A minibinder against Mementomorivirus adenylate kinase

The starting design was an 84-residue minibinder that rested its strands, a connecting loop and one helix against adenylate kinase from Mementomorivirus. All structures were predicted, and every outcome was computed from them rather than measured.

Target sequence: MTDALYLLGAPGVGKSTVMRGVIDHLGLDVNPDNYRIHKRLTGHGLFEWTTGETMGVYLGKHREEFPGTDGLSMAVAPDAREWAATLRRDREEGVRYVFGEGARLGNVGFLTALAEHTWLTVVHLTADEDALTARRDERGSAQRPSWMRGATTAAANTFTAVQALTGKVNRAVEMNTTDEAPDILAERIAGLIG

Starting design: DAYVNVSPSSDGDPRTVRVVAIDDFDAFRSALDRARALVRAASADSSFRVRFTQRTLRYNPASLERFLDRLERRADRAQERERR

Here is the predicted structure of the unmutated complex.
């Protein structure tokens, strides 16, 4: 049985923090070395933290020092769709977890392919514009408000399109990060997929 | 609750540590402190072999220290739940 989780949302909404919390609440940890999953698709192994048992993949190149970027090629989507087609949602000895959050694969094409071959949960994380601005200012990012609105709109449009796949996507939920701690949201999400 | 110990390998290799389950919080704390000392003594470009029951993973000192911090947090949460 393969459970997939994809987080949608603008930069600064808290995707990486929430994802790491979900991983922790599921009793997993992230292999610090990334590896090539399939062609240009790269990720990190997810393992059960007491035994080291391989449990799945966290898509993208993730470094704890530089959160918020998955480092995937702009041309990764076809390779990722090919790989998703190898997954079997109902097989016990297969990949258990597939987690992602990056913009390169946060699109309808990949999420449709993932939904066809996994039990996919999509979470759209939102936050008030003022909160996003404050978080980006705190990080020293000089992103213009129009770029932030564009990224917010793109994530929302992808989520709407994913909701239209209701016969294929296991869950599509929206959560707000303005006033709720990321760990609380992570615990809720882990409860949905665990 | 079970705690997870990370300790130097018994074969004497300072770059190899084991992850083993233990059921004693004080023993866990002692093992964690020893593992941190080992990590902090290593050069930043060192590579550690971390042996779990099912596999061995490679960590650099910074990533291993963060892993040890996560183990401590998990142990603290487990101990807190038992008190409730």
């Amino acid at each position: 049985m393969t459970d997939a989780l994809y987080l949608l949302g603008a930069p600064g909404v808290g995707k990486s923090t929430v994802m790491r919390g979900v991983i922790d609440h599921l009793g997993l940890d992230v292999n610090p070395d990334n590896y090539r999953i399939h062609k240009r698709l790269t990720g990190h192994g997810l393992f059960e933290w007491t035994t080291g048992e391989t449990m799945g993949v966290y898509l993208g190149k993730h470094r704890e020092e530089f959160p918020g970027t998955d480092g995937l090629s702009m041309a990764v989507a076809p390779d990722a769709r090919e790989w998703a087609a190898t997954l079997r949602r109902d097989r016990e000895e297969g990949v258990r977890y597939v987690f992602g959050e990056g913009a390169r694969l946060g699109n309808v094409g990949f999420l449709t392919a993932l939904a066809e071959h996994t039990w996919l949960t999509v979470v759209h994380l939102t936050a008030d514009e003022d909160a996003l601005t404050a978080r980006r200012d705190e990080r020293g990012s000089a992103q213009r408000p129009s770029w932030m609105r564009g990224a917010t709109t793109a994530a929302a449009n992808t989520f709407t399109a994913v909701q239209a796949l209701t016969g294929k996507v296991n869950r599509a939920v929206e959560m707000n990060t303005t006033d709720e701690a990321p760990d609380i949201l992570a615990e809720r999400i882990a409860g949905l997929i665990g | 609750d079970a705690y997870v110990n990370v300790s130097p390998s018994s074969d004497g290799d300072p770059r190899t540590v084991r992850v083993v389950a233990i059921d004693d919080f004080d023993a866990f704390r002692s093992a964690l402190d020893r593992a941190r000392a080992l990590v902090r003594a290593a050069s930043a470009d060192s590579s550690f072999r971390v042996r779990f029951t099912q596999r061995t993973l490679r960590y650099n000192p910074a990533s291993l220290e963060r892993f040890l911090d996560r183990l401590e947090r998990r142990a603290d949460r487990a101990q807190e739940r038992e008190r409730r």

The binder's Phe52 lay against target Phe47, Trp49, Thr51 and Gly52, and its Thr53 and Gln54 formed backbone hydrogen bonds with target Thr51. Along the binder's second helix, Arg66, Arg70, Arg74 and Arg77 made salt bridges to an acidic surface formed by target Asp24, Asp29, Glu64 and Glu65. Each step mutated the baseline, the best design so far, and was compared with it.

1. Q54N with L57R ranked far worse. In the binder's loop, Asn54 kept the backbone bond to target Thr51 and added a hydrogen bond to target Glu53. On the fourth strand, Arg57 left target Asn31 and bonded to target Gly52 and Thr54. The loop's backbone pairing also shifted, which may have outweighed the new bonds.

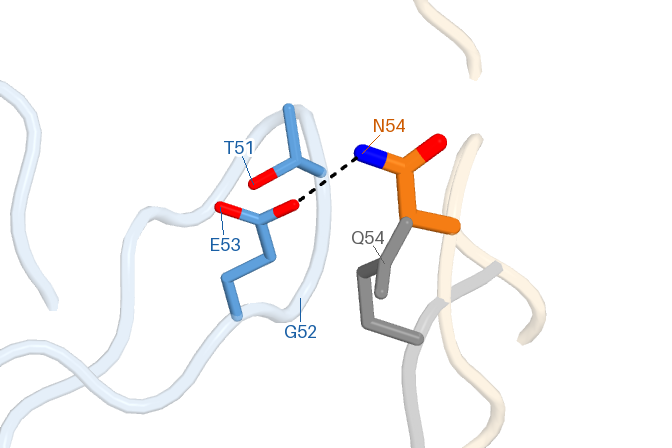
Q54N, with the old side chain gray, the new one orange, and target Thr51, Gly52 and Glu53 blue. Only one of the repeated predictions is pictured each time, with dashes for its possible hydrogen bonds; the description keeps to bonds found in a majority of the models.

2. With F52H and R74H, the modelled interface deteriorated sharply, and the binder could not be placed reliably. Histidine is more polar than the phenylalanine that had covered target Phe47 and Trp49. Being short and mostly neutral, it probably also substituted poorly for the arginine bridging target Asp24 and Asp29.

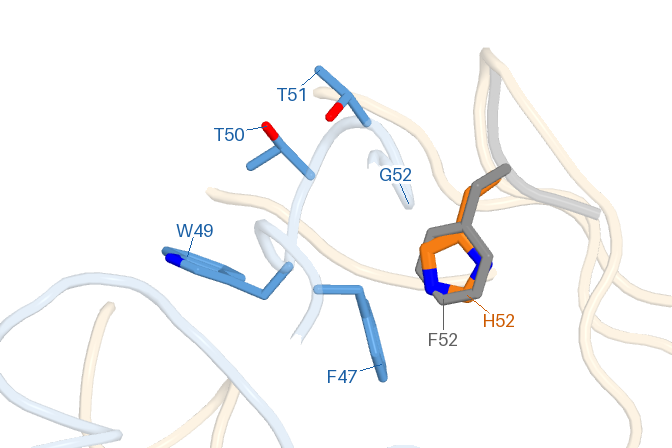
F52H beside target Phe47, Trp49, Thr51 and Gly52.

3. R66K and R74I were predicted to impair binding severely, and no dependable pose emerged. Lysine kept the charge that had paired with target Glu64 and Glu65, though with less reach. Isoleucine could offer neither the salt bridges of binder Arg74 nor its hydrogen bond to the backbone of target Leu28.

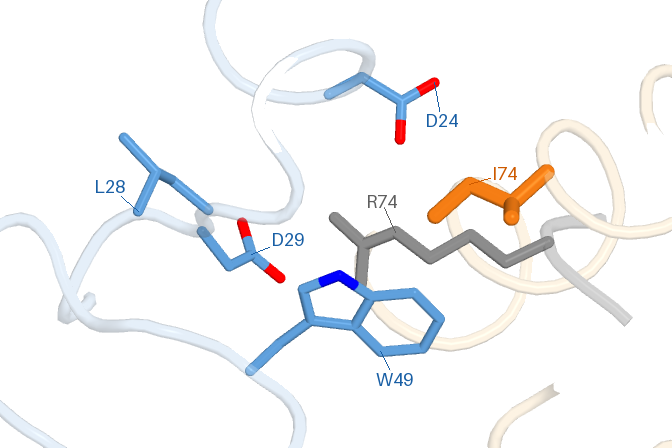
R74I with target Asp24, Leu28, Asp29 and Trp49.

4. R70K plus R77L was far inferior by the score. Binder Arg70 had bridged target Asp29 and Glu64, and Arg77 had paired with target Asp24. Shortening one cation and removing the other may have loosened the helix, although the variant's placement was too uncertain to show this.

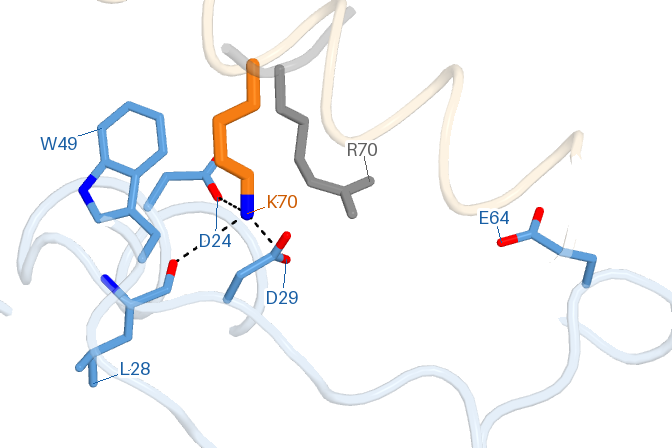
R70K near target Asp24, Asp29 and Glu64.

5. R55G with R74K ranked far worse and gave no trustworthy arrangement. Glycine removed a strand side chain that had touched target Gly52 and bonded to target Thr54. Lysine preserved the charge facing the target's aspartates, but lacked arginine's broad hydrogen-bonding group. This step could not separate the two effects.

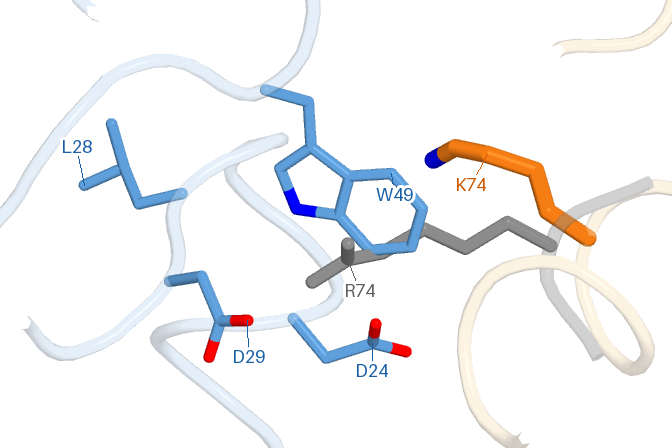
R74K with target Asp24, Leu28, Asp29 and Trp49.

6. F52A and R55L caused a large deterioration in the modelled interface, leaving the docking unresolved. Alanine removed the ring that had covered target Phe47 and Trp49, plausibly leaving a gap, while leucine could not reproduce the side-chain hydrogen bond to target Thr54.

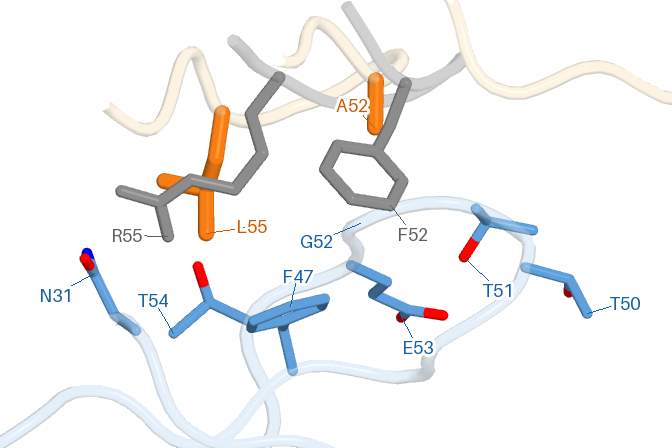
F52A and R55L, overlaid on the baseline pose, near target Phe47, Gly52 and Thr54.

7. Q54L with R55M was predicted to impair binding greatly. Both put hydrophobic side chains where polar ones had met the target loop from Thr51 to Thr54. That largely polar stretch may have suited them poorly, but no reliable contacts were available to test the idea.

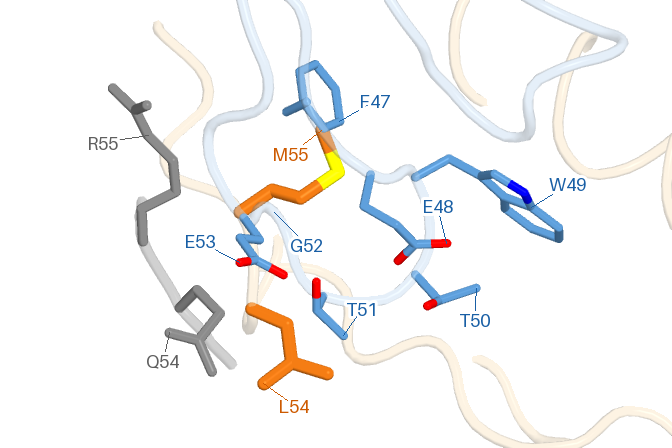
Q54L and R55M, overlaid on the baseline pose, near target Thr51, Gly52 and Glu53.

8. F52Y and T53Q proved much inferior by the score, with the binder's position in doubt. Tyrosine added a hydroxyl that may have been hard to accommodate near target Phe47 and Trp49. Binder Thr53 had held target Thr51 through its backbone, so glutamine might have acted by changing the loop's shape.

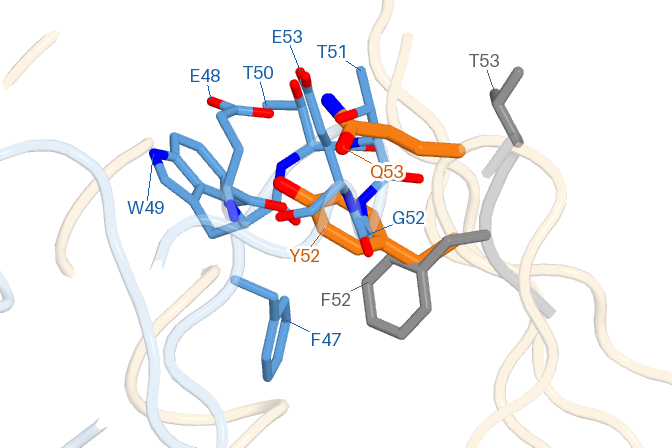
F52Y and T53Q, overlaid on the baseline pose, near target Phe47, Trp49 and Thr51.

9. F52K together with L57I ranked far worse, and the complex was poorly defined. Lysine put a flexible, charged chain in place of the ring on the target's aromatic patch. Isoleucine was chemically the milder change, keeping a hydrophobic group where leucine had met target Asn31 and Phe47.

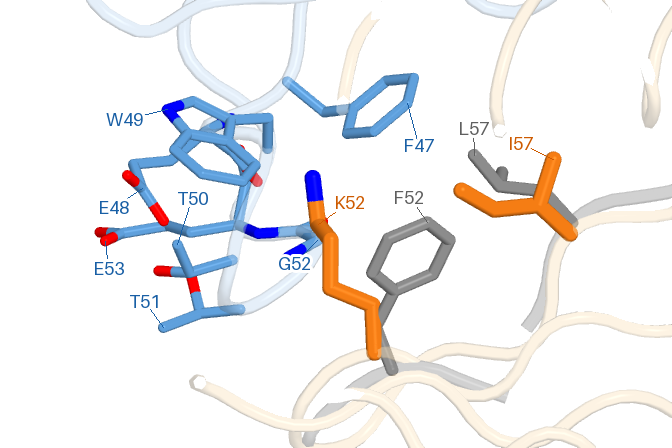
F52K and L57I, overlaid on the baseline pose, near target Phe47 and Trp49.

10. After L71N and R74K, the modelled interface deteriorated greatly and no credible pose remained. Both original helix residues had leaned on target Trp49. A small polar asparagine and a lysine lacking arginine's flat end group would probably cover that indole less well.

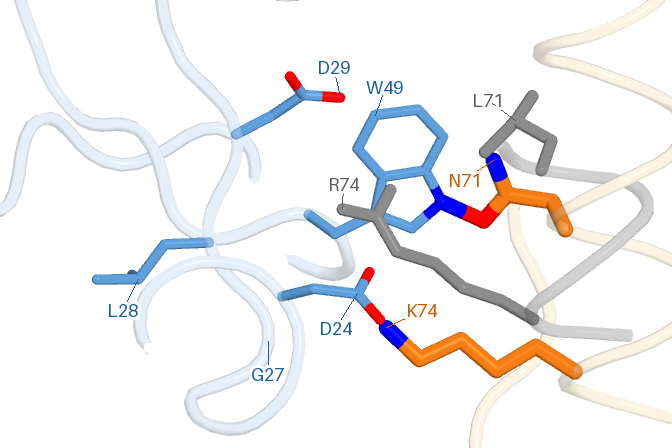
L71N and R74K with target Asp24, Asp29 and Trp49.

11. Y59Q with R77N was far inferior by the score. Glutamine removed the strand's aromatic ring from target Pro32, and asparagine removed the helix charge paired with target Asp24. Either loss could have mattered, and the new contacts could not be assigned.

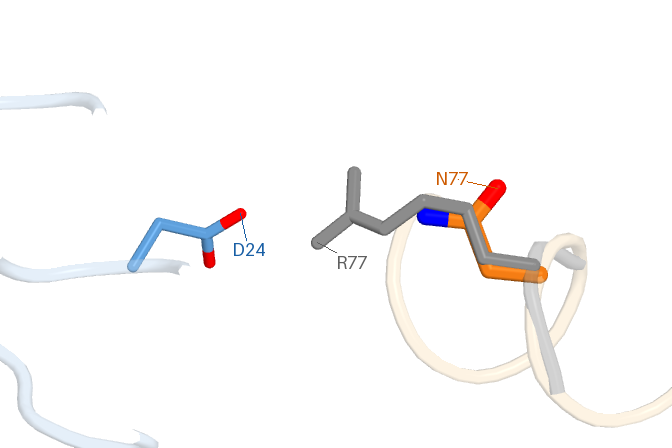
R77N, overlaid on the baseline pose, with target Asp24.

12. For Y59M and R74H, the prediction was a severe impairment of binding, without a settled orientation. Methionine remained hydrophobic but offered target Pro32 no flat ring. Histidine again replaced the arginine spanning target Asp24 and Asp29, adding to the suspicion that this bridge mattered.

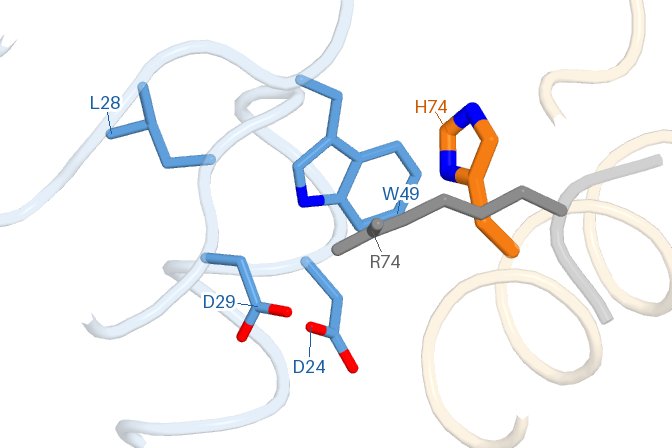
R74H with target Asp24, Leu28, Asp29 and Trp49.

13. F52W and R70H ranked much worse. Tryptophan may have been too bulky for the space beside target Phe47 and Trp49, and histidine too short and weakly charged to link target Asp29 and Glu64. The geometry was too uncertain to confirm either explanation.

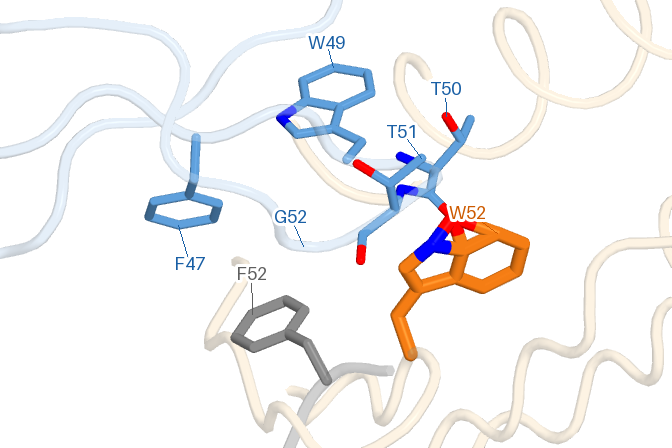
F52W beside target Phe47, Trp49, Thr51 and Gly52.

14. R58Y with R70H made the modelled interface deteriorate steeply, leaving no reliable placement. Binder Arg58 had only grazed target Pro32 and Asp33, so losing the salt bridges of binder Arg70 seemed the likelier cause. The starting design remained the baseline.

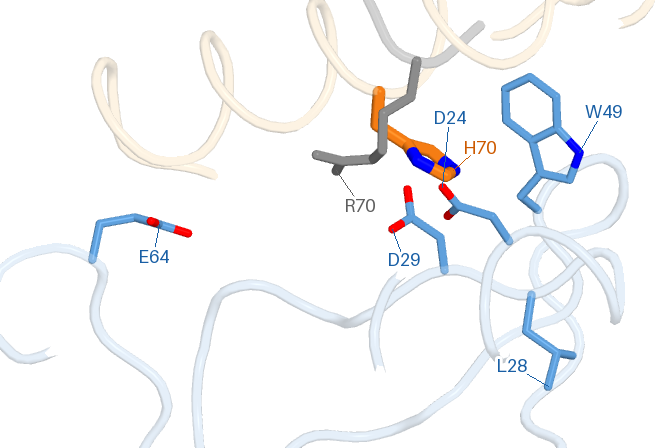
R70H near target Asp24, Asp29 and Glu64.

15. L57I with R58A ranked better, and both were carried forward. Binder Ile57 stayed against target Phe47 but no longer met target Asn31, while Ala58, like the arginine before it, only brushed target Pro32 and Asp33. These contacts did not explain the gain, although isoleucine's preference for strands may have helped. Its acceptance here pointed to F52K as the main problem in step 9.

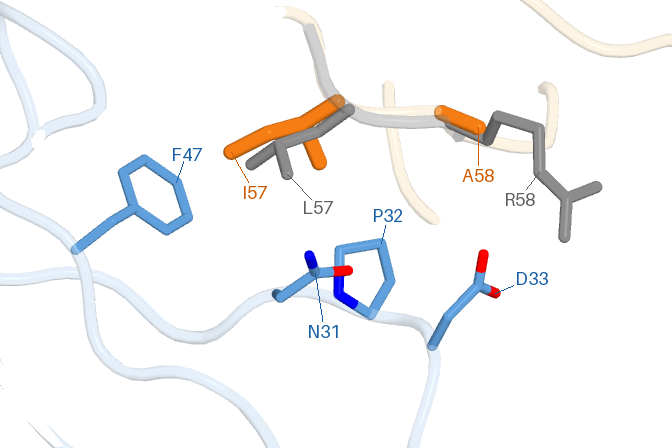
L57I and R58A with target Asn31, Pro32, Asp33 and Phe47.

16. R55G and Y59F were predicted to improve binding, and both joined the baseline. Binder Phe59 kept a ring on target Pro32, suggesting that the hydroxyl was dispensable. Gly55 gave up the contacts with target Gly52 and Thr54 and barely reached target Thr51. Elsewhere, binder Phe67 gained contact with target Phe47, and binder Arg74 lost its bond to target Leu28. Glycine may have let the binder settle differently, but neither mutation was tested alone. The result implicated R74K in step 5.

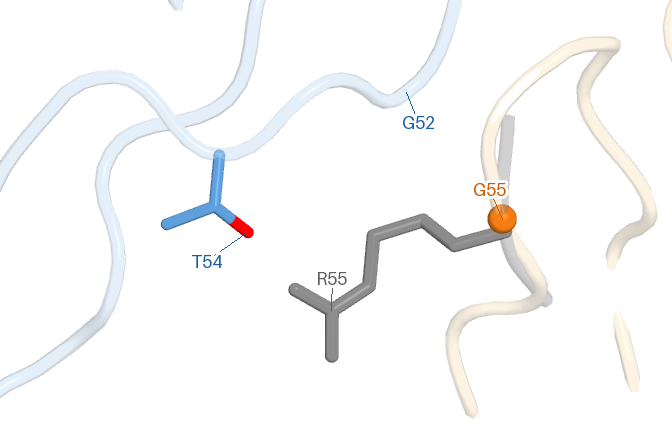
R55G with target Gly52 and Thr54.

17. F52H with Q54K was far inferior to the new baseline by the score and was discarded. Binder His52 hydrogen-bonded to the backbone of target Trp49 but lost the packing against target Phe47 and Trp49. Binder Lys54 gained a salt bridge to target Glu53. The added polar contacts apparently could not repay the lost aromatic packing.

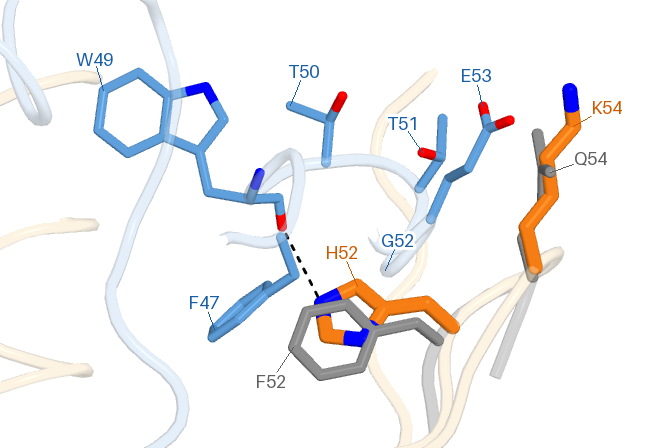
F52H and Q54K with target Phe47, Trp49, Thr51 and Glu53.

18. With T53P and R74H, the modelled interface deteriorated greatly, and neither was kept. Binder Pro53, which has no amide hydrogen, touched target Thr51 but lost the backbone bond. Binder His74 still met target Trp49, yet traded the salt bridges with target Asp24 and Asp29 for a hydrogen bond to Asp24. Binder Arg70 also switched from target Glu64 to Asp24. Both the loop and the helix were probably held less well.

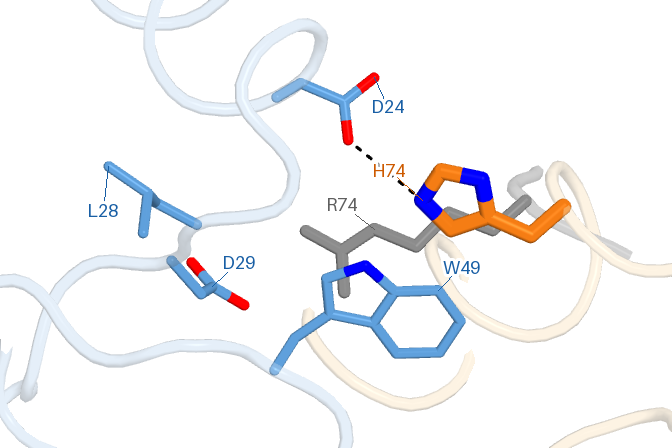
R74H with target Asp24, Leu28, Asp29 and Trp49.

The best design came from step 16 and carried R55G, L57I, R58A and Y59F. It ranked far better than the start, and its interface was predicted with confidence.

Final design: DAYVNVSPSSDGDPRTVRVVAIDDFDAFRSALDRARALVRAASADSSFRVRFTQGTIAFNPASLERFLDRLERRADRAQERERR

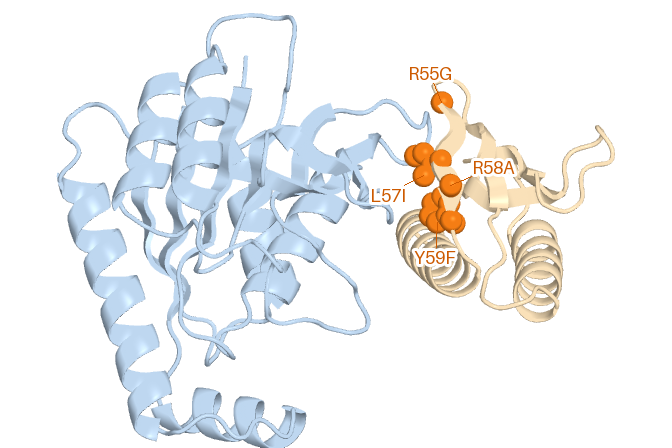
The final complex, with the target pale blue, the binder pale orange and the side chains that differ from the start as orange spheres.

Against this target, the predictions favored phenylalanine at binder position 52 on target Phe47 and Trp49, supported by the binder's hydrophobic Ile57 and Phe67, and an aromatic ring at 59 on target Pro32. They also favored a loop at 53 and 54 able to make backbone bonds with target Thr51, and arginines at 66, 70, 74 and 77 facing the target's acidic residues. Small residues sufficed at binder positions 55 and 58.

The predictions disfavored every variant that replaced binder Phe52 or one of those helix arginines, even with another aromatic or with lysine, as well as those with proline at 53 or arginine at 57. Extra polar contacts did not rescue variants that disturbed the aromatic packing or backbone pairing. Because mutations always came in pairs, these preferences remained inferences, best supported for binder Phe52 and Arg74.